Mutations in a minibinder against 2-(R)-hydroxypropyl-CoM dehydrogenase

Target, from Methylobrevis pamukkalensis (possibly a single domain of the enzyme): MAPVGETDDALWEKVLAVNLTGPFRVTRAALPAMLARGGGIFVNTCSIASFLGGRAGFAYTATKHGILGLTRAVAAEYGDRGIRCNGIAPGSVKTGIAQDMTISEAGWALRTKGLATRPPQATGADIAPTAVFLASDAAAYINGTCLVADAGWTAY

Starting binder, 66 residues: LDFDNIDFDSIPEKEPDDGFPFPIGTDDYDVLTLIVRRDENGDKYVYQYIQLPDGELELRKYRLER

In silico complex, binder last:
């Protein structure tokens, strides 16, 4: 959870490549066949860090704001051609994936401000039904939005 | 993963572990995006673009009900 002053270029480039460039490239690659075949659906993993600056490190926060932008842009550009593109903004999700292991003193201080009101961490199973809904015909009139799924953490 | 030459239709279909046609998220990987589209035969699939624990990126393909 590195603040901007402690985010080196290698960390920045790695987080961008995974969280923003990759989804952009996969989205671009998927579109031609979708458009030719009458449409398709994207559901992007955004984050409460897509809306707030105090819940994640600097690079992660930037990329999650970027994915929200991508979500809205794709919906606007292709919504009249059968494309739906929406996001989910999870709060704190338990993961077994290795995280950036270096956490600065400043990063710890900022993180602890949010911890006082943090709900129990979600699992993927807690988030999955929202993704299924957004990918289903039940969400046919939903396009270009991002559903916050954080158990109320950021409602206030 | 060669992003300029992804052939989605040729990605091998995976079987869901628990019969769930839309396996979303375990503690073992992060899903970055989901893509629902039809193949050339009109069959509907979901693709998960994921990050694995070792940092590798991959696409997984699952049949989305016929």
């Amino acid at each position: 959870m590195a603040p901007v002053g402690e985010t080196d270029d290698a960390l920045w480039e790695k987080v961008l490549a995974v969280n923003l460039t990759g989804p952009f490239r996969v989205t671009r690659a998927a579109l031609p066949a979708m458009l030719a075949r009458g449409g398709g659906i994207f559901v992007n993993t955004c984050s409460i860090a897509s809306f707030l600056g105090g819940r994640a490190g600097f690079a992660y926060t930037a990329t999650k704001h970027g994915i929200l932008g991508l979500t809205r842009a794709v919906a606007a550009e292709y919504g009249d051609r059968g494309i739906r593109c929406n996001g989910i903004a999870p709060g704190s999700v338990k993961t077994g994936i290795a995280q950036d292991m270096t956490i600065s003193e400043a990063g710890w201080a900022l993180r602890t401000k949010g911890l006082a009101t943090r709900p129990p961490q979600a699992t993927g199973a807690d988030i999955a039904p929202t993704a299924v809904f957004l990918a289903s015909d039940a969400a046919a009139y939903i396009n270009g939005t991002c559903l916050v799924a954080d158990a109320g953490w950021t409602a206030y | 993963l060669d992003f300029d030459n992804i052939d989605f239709d040729s990605i091998p279909e995976k079987e869901p572990d628990d019969g769930f046609p839309f396996p979303i998220g375990t503690d073992d990987y992060d899903v970055l995006t989901l893509i629902v589209r039809r193949d050339e035969n009109g069959d509907k699939y979901v693709y998960q673009y994921i990050q694995l624990p070792d940092g590798e990126l991959e696409l997984r393909k699952y049949r989305l009900e016929r």

The site centres on target strand I41–T45, which pairs with the binder's first strand through V31, L32, L34 and V36. On one side, binder F3, F8 and Y49 cover the target helix spanning G22–A30, while binder D4 and D9 form salt bridges with target R28 and R37. Binder F22 and I24 lie against a second target helix, at A128–A135, and binder D27 and D30 meet target loop T95–I97.

The effect of each sequence change is inferred from modelling, so structures and outcomes alike are computed rather than measured. Each trial starts from the best design so far. Residues below belong to the binder unless assigned to the target.

Trial 1. The mutations are D27→E, L32→Q and Q51→N. D27 and L32 make backbone hydrogen bonds to target G96 and T45, respectively, and Q51 grazes target V18 and I97. Carrying all three, the binder is predicted to be essentially unchanged in binding, and the starting design stays. Both hydrogen bonds persist, probably because they need no particular side chain, and N51 settles against target V18.

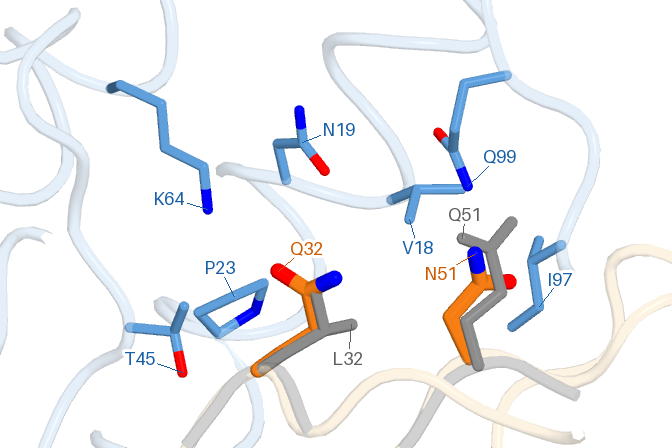
L32→Q and Q51→N near target V18, T45 and I97, with old side chains in gray, new ones in orange and target residues in blue. Dashes in these pictures mark polar contacts in a single prediction; the text counts only contacts that most of the models share.

Trial 2. I6→F replaces a residue that brushes target V26 and A29, and D9→Y replaces the salt-bridge partner of target R37. The pair is a predicted loss for binding and is dropped. F6 only skims target A29, Y9 finds no lasting contact, and R38 loses its backbone hydrogen bond to target R37. Either ring may sit poorly in this loop, but the contacts do not establish the cause.

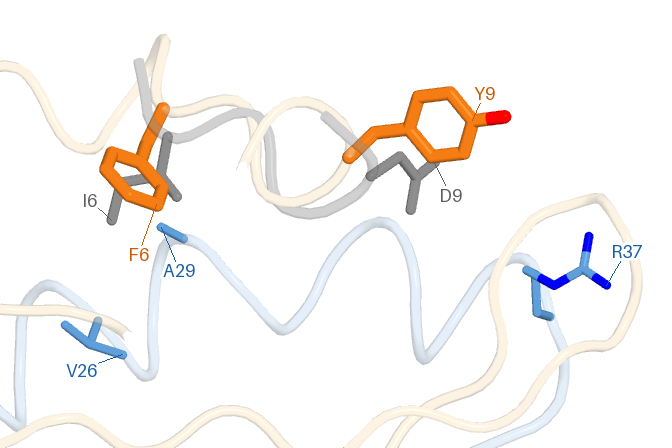
I6→F and D9→Y with target V26, A29 and R37.

Trial 3. L34→I and R37→M alter the first strand. L34 pairs with and rests on target V43, while R37 lies against target M34, close to the like charge of target R37. Given both mutations, the binder is expected to bind better, and this becomes the best design so far. I34 keeps the backbone pairing, and M37 contacts target A33 and M34. Relief of charge repulsion beside a nonpolar patch is a plausible reason, although neither mutation is tested alone.

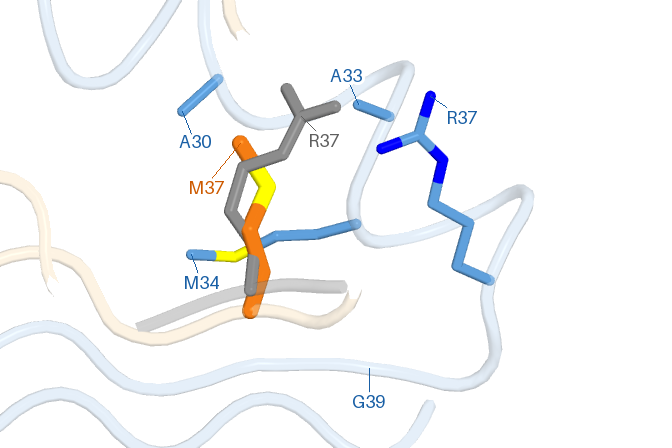
R37→M with target A33, M34 and R37.

Trial 4. The mutations are F22→E, I34→P and L52→K. F22 covers target A131 and V132, I34 pairs with target V43, and L52 just reaches target I97. The prediction points to a large loss in affinity, and none is kept. E22 shifts to target G124. P34 retains a backbone bond to target V43, but neighbouring T33 loses its hydrogen bonds to target V43 and N44. Proline lacks an amide hydrogen and may distort the strand, while glutamate is a poor cover for a nonpolar helix face.

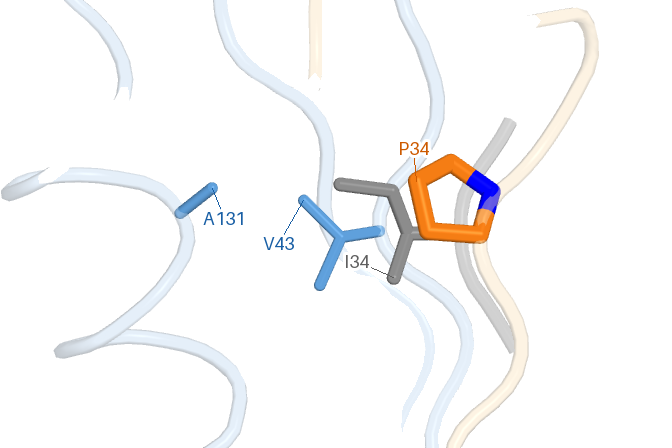
I34→P with target V43 and A131.

Trial 5. G25→L, T33→V and V36→M are introduced together. G25 lightly touches target V93, K94 and G124, T33 hydrogen-bonds to target V43 and N44, and V36 pairs with target I41. Modelled binding is about the same, so the trial 3 design stays. V33 trades its hydrogen bonds for contact with target P23 and V26, L25 meets target G124, and M36 keeps the pairing while reaching target I41 and A135. The added nonpolar contact may offset the lost polar bonds.

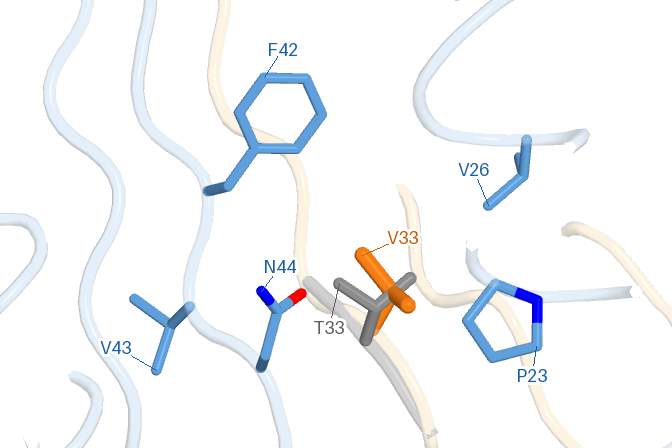
T33→V with target P23, V26, V43 and N44.

Trial 6. The mutations are D27→E, T33→E and E40→L. D27 now only skirts target T95–I97, T33 bonds to target V43 and N44, and E40 grazes target R37. The set is predicted to be binding-neutral and is not retained. E33 lies against target P23 and hydrogen-bonds to target T27, while E27 and L40 make little or no contact. Position 33 seems able to swap one set of partners for another.

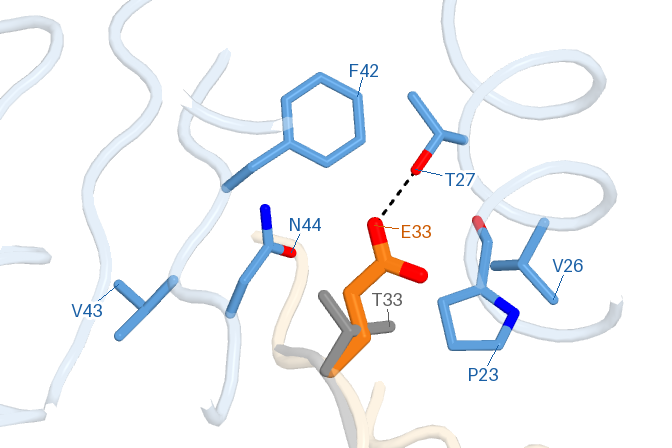
T33→E with target P23, T27, V43 and N44.

Trial 7. D9→R reverses the charge facing target R37, and F22→Y adds a hydroxyl to the ring on target A131 and V132. With these, the binder will likely bind no differently, and neither is adopted. Y22 still covers the helix, at target V132 and A135. R9 has no stable partner, which suggests that the salt bridge is dispensable and that its loss alone does not explain trial 2.

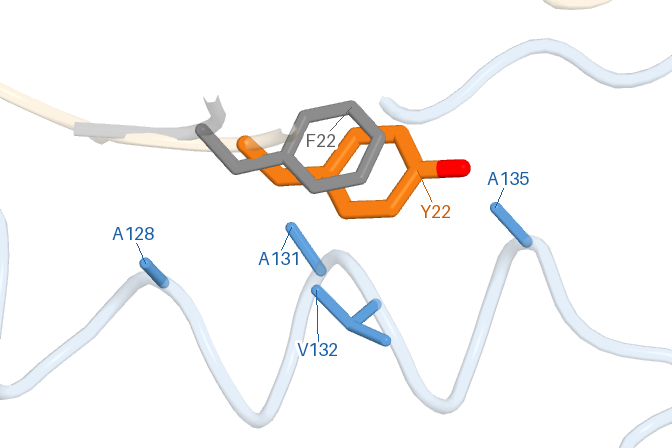
F22→Y with target A131, V132 and A135.

Trial 8. The mutations are F22→Y, M37→I and L57→I. F22 rests on target A131 and V132, M37 on target A33 and M34, and L57 marginally on target V18. The model indicates no real difference in affinity, leaving the best design so far in place. Y22 holds target V132, I57 makes no persistent contact, and I37 takes over both of methionine's partners. Position 37 apparently accepts uncharged side chains of different shapes.

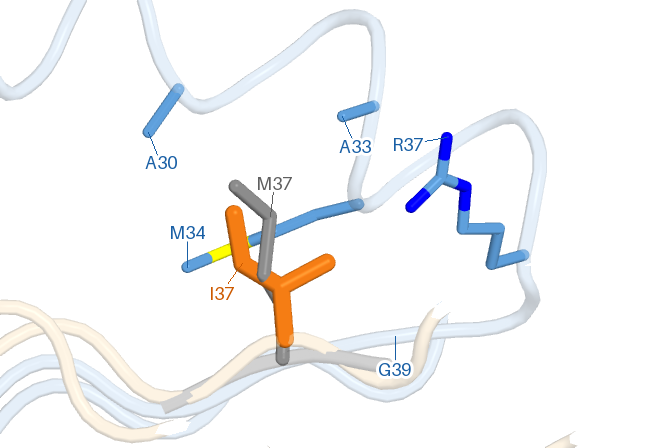
M37→I with target A33, M34 and R37.

Trial 9. F8→Y, I34→F and K44→E are combined. F8 covers target A29 and A30, I34 pairs with target V43, and K44 has no regular target contact. Carrying these, the binder is predicted to bind about as well, and they are set aside. Y8 keeps both alanines and adds a hydrogen bond to the backbone of target V26. F34 stays paired and contacts target V43 and A131, while E44 remains unengaged. There seems to be room at position 34, with no evident reward for filling it.

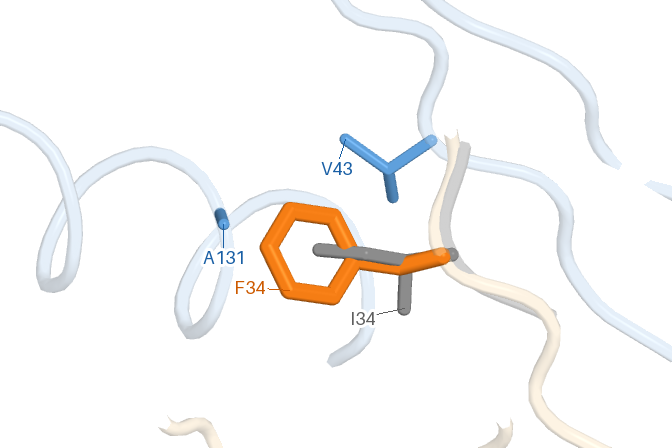
I34→F with target V43 and A131.

Trial 10. The mutations are I24→E and P53→K. I24 makes a backbone hydrogen bond to target G124 and lies on target I127, and P53 rests on target I97. The pair is binding-neutral in the prediction and is not carried forward. E24 lies along target G124, A125 and A128, and K53 only brushes target G96 and I97. The loop around position 24 may be adaptable enough to accommodate a charge.

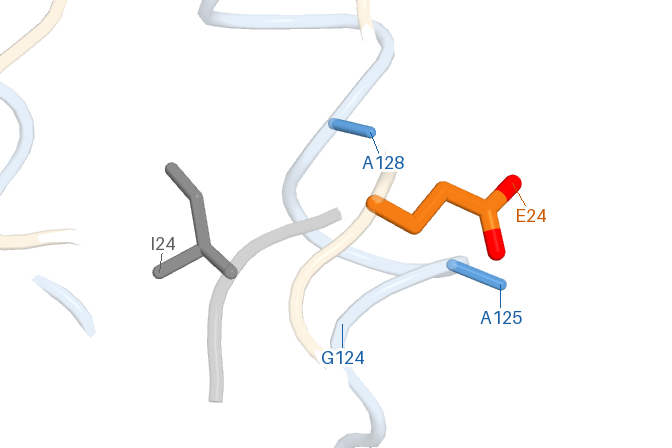
I24→E with target G124, A125 and A128, the old binder laid onto the new pose.

Trial 11. The mutations are G25→Y, T33→V and I35→V. G25 grazes target V93, K94 and G124, T33 bonds to target V43 and N44, and I35 contacts target A30 and F42. Given these, the binder is expected to bind much as before, so the trial 3 design remains. Y25 reaches target T45, G124 and I127, V33 meets target P23, and the shorter V35 keeps only target F42. Gains and losses may cancel, or these contacts may each matter little.

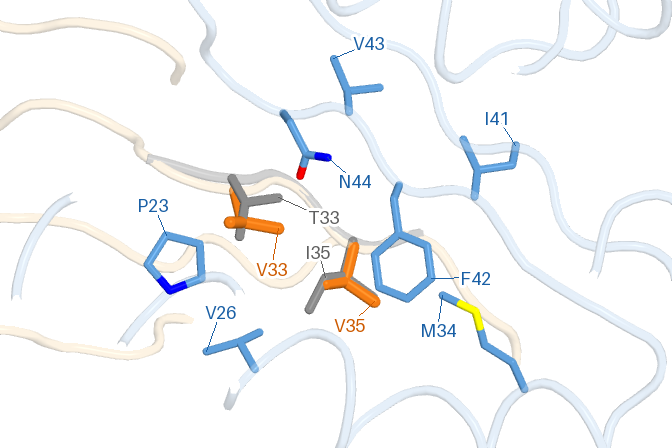
I35→V and T33→V with target P23, F42, V43 and N44.

Trial 12. F8→I, L32→A and E40→D each shrink a side chain. F8 covers target A29 and A30, L32 pairs with target T45 and here also contacts target V18, and E40 is at the fringe of target R37. The predicted result is a loss in affinity, and the set is discarded. I8 scarcely reaches the helix, and A32 stays paired but lets go of target V18. New salt bridges, from D40 to target R37 and from D4 to target R25, apparently cannot make up for the thinner nonpolar packing.

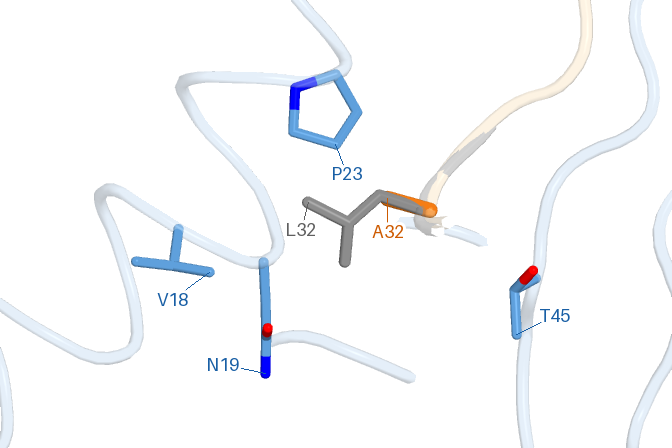
L32→A with target V18, N19, P23 and T45.

Trial 13. The mutations are P23→S and Q51→L. P23 skims target A128, and Q51 rests on target V18. With both, the binder is improved in predicted binding and becomes the best design so far. L51 contacts target V18, I97 and Q99. S23 touches the target only lightly, but adjacent I24 gains target P90. Leucine probably suits the valine and isoleucine better than an amide does, though replacing proline may also let the loop settle.

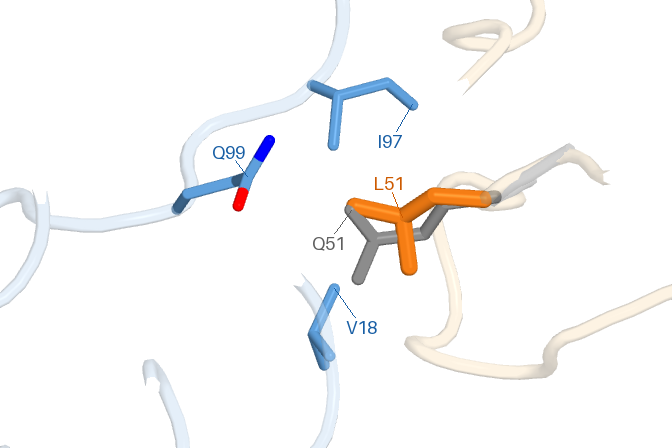
Q51→L with target V18, I97 and Q99.

Trial 14. M37→A, E40→K and Y49→F are made together. M37 contacts target A33 and M34, E40 grazes target R37, and Y49 covers target G22, P23 and V26. The set is a predicted gain for binding and is carried forward. F49 keeps the same partners, A37 retains target M34, and K40 remains peripheral. F3 gains target G22, and T26 forms a backbone hydrogen bond with target G96. Removing a hydroxyl from a nonpolar patch may help, as may a closer fit around alanine, but the effects cannot be separated.

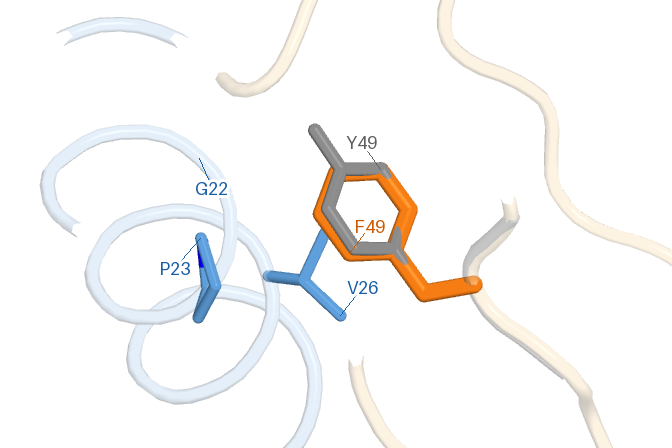
Y49→F with target G22, P23 and V26.

Trial 15. The mutations are D28→K, R38→Q and L59→E. D28 has no settled target contact, R38 makes a backbone hydrogen bond to target R37, and L59 brushes target V26. If given these, the binder will likely bind far worse, and they are dropped. Q38 keeps the hydrogen bond, K28 grazes target I97, and E59 has no target partner. Such small contact changes do not explain the result. One possibility is that glutamate in the third strand unsettles the binder's own packing.

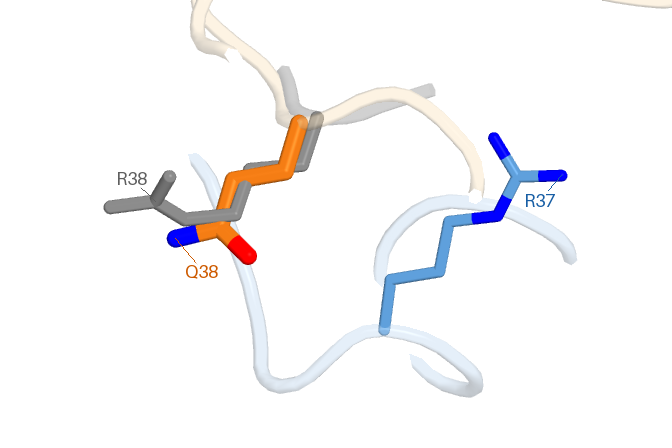
R38→Q with target R37.

Trial 16. F8→M replaces the ring on target A29 and A30, and Y29→W enlarges a residue that just reaches target T95. The model points to lower affinity, so the trial 14 design stands. M8 holds only target A30, and W29 merely skims target T95 and I97. F3 also loses target G22, and T26 its bond to target G96. Together with trials 9 and 12, this suggests that the small alanines are best covered by a flat ring, although position 8 never changes alone.

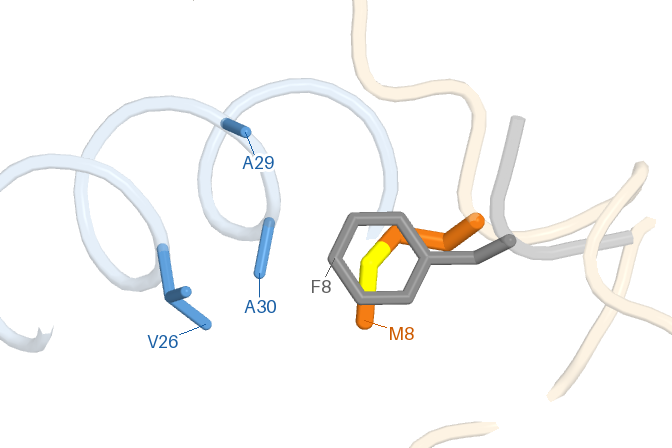
F8→M with target V26, A29 and A30.

Trial 17. V31→M and V36→S lie near opposite ends of the paired strand, where the valines make backbone hydrogen bonds to target T45 and I41, respectively. Carrying both, the binder is greatly impaired in predicted binding, and neither is kept. The bonds survive, but F3 loses target G22, F20 loses target V132 and F22 loses target A135. Valine favors strand structure and nonpolar packing, so its removal may loosen the fold. Methionine was tolerated at position 36, making the small, polar serine a suspect alongside M31.

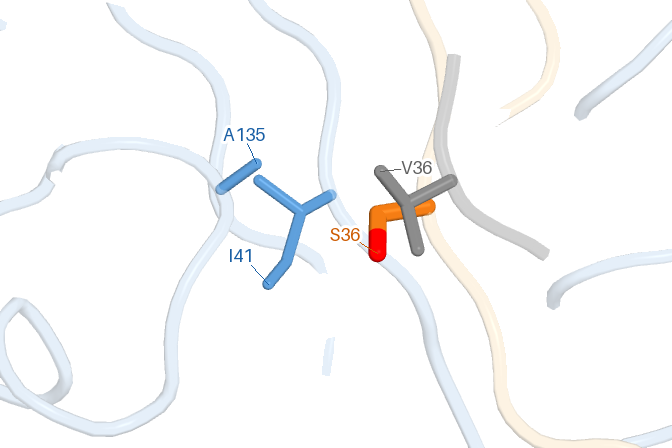
V36→S with target I41 and A135.

Trial 18. The mutations are I24→Q, G25→F and F49→Y. I24 now sits against target P90, V93 and I127, G25 grazes target G124, and F49 covers target G22, P23 and V26. The combination is a predicted loss for binding and is not adopted. F25 takes over target P90 and V93 and reaches target T45, leaving Q24 with only glancing contacts. Y49 keeps the ring's partners. An earlier design tolerated a polar residue at 24 and bulk at 25 separately, so the cost may come from combining them in this loop or from the restored hydroxyl.

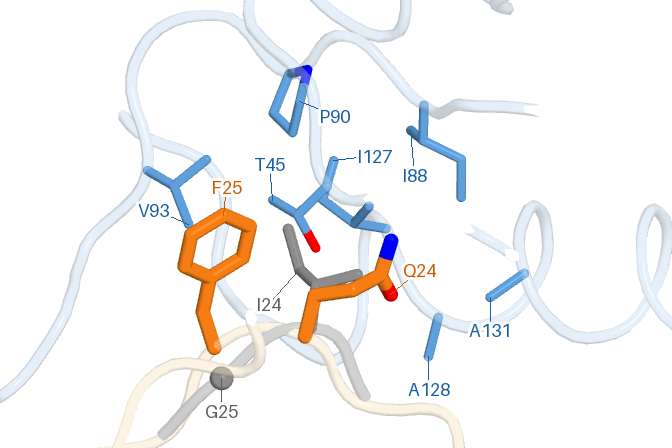
I24→Q and G25→F with target T45, P90, V93 and I127.

The best design overall comes from trial 14. It carries P23→S, L34→I, R37→A, E40→K, Y49→F and Q51→L relative to the start, and is predicted to bind far better, with a confidently modelled interface.

Final binder: LDFDNIDFDSIPEKEPDDGFPFSIGTDDYDVLTIIVARDKNGDKYVYQFILLPDGELELRKYRLER

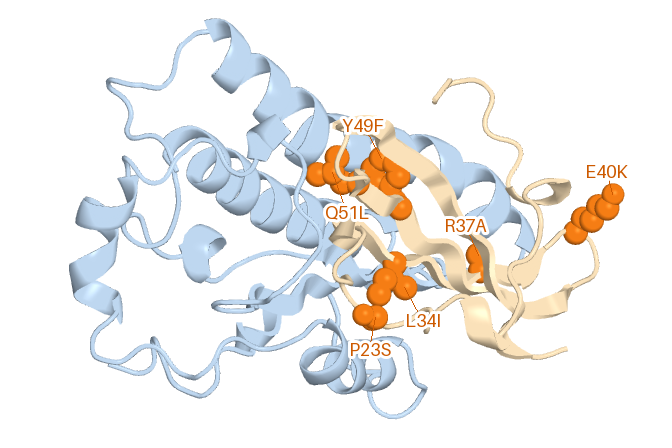
The final complex, with the target in pale blue, the binder in pale orange and side chains that differ from the start as orange spheres.

For this target, the predictions favor an intact binder strand at positions 31–36, paired with target I41–T45 and flanked by nonpolar side chains. They favor valine at 31, a nonpolar residue at 36, and more than alanine at 32, whereas 33 accepts varied chemistry and 34 accepts large nonpolar groups. Aromatic rings suit position 8, over target A29 and A30, and position 22, over target A131–A135. Phenylalanines at 3 and 49 cover target G22–V26, leucine at 51 meets target V18, and isoleucine at 24 fits against target P90, V93 and I127. Position 37 appears best uncharged beside target M34 and R37, and peripheral salt bridges seem to add little. Since every trial combines mutations, these preferences are inferences. On the same basis, the changes to avoid are proline or serine in the paired strand, loss of the rings at 8 and 22, and the combined polar and charge changes at 28, 38 and 59.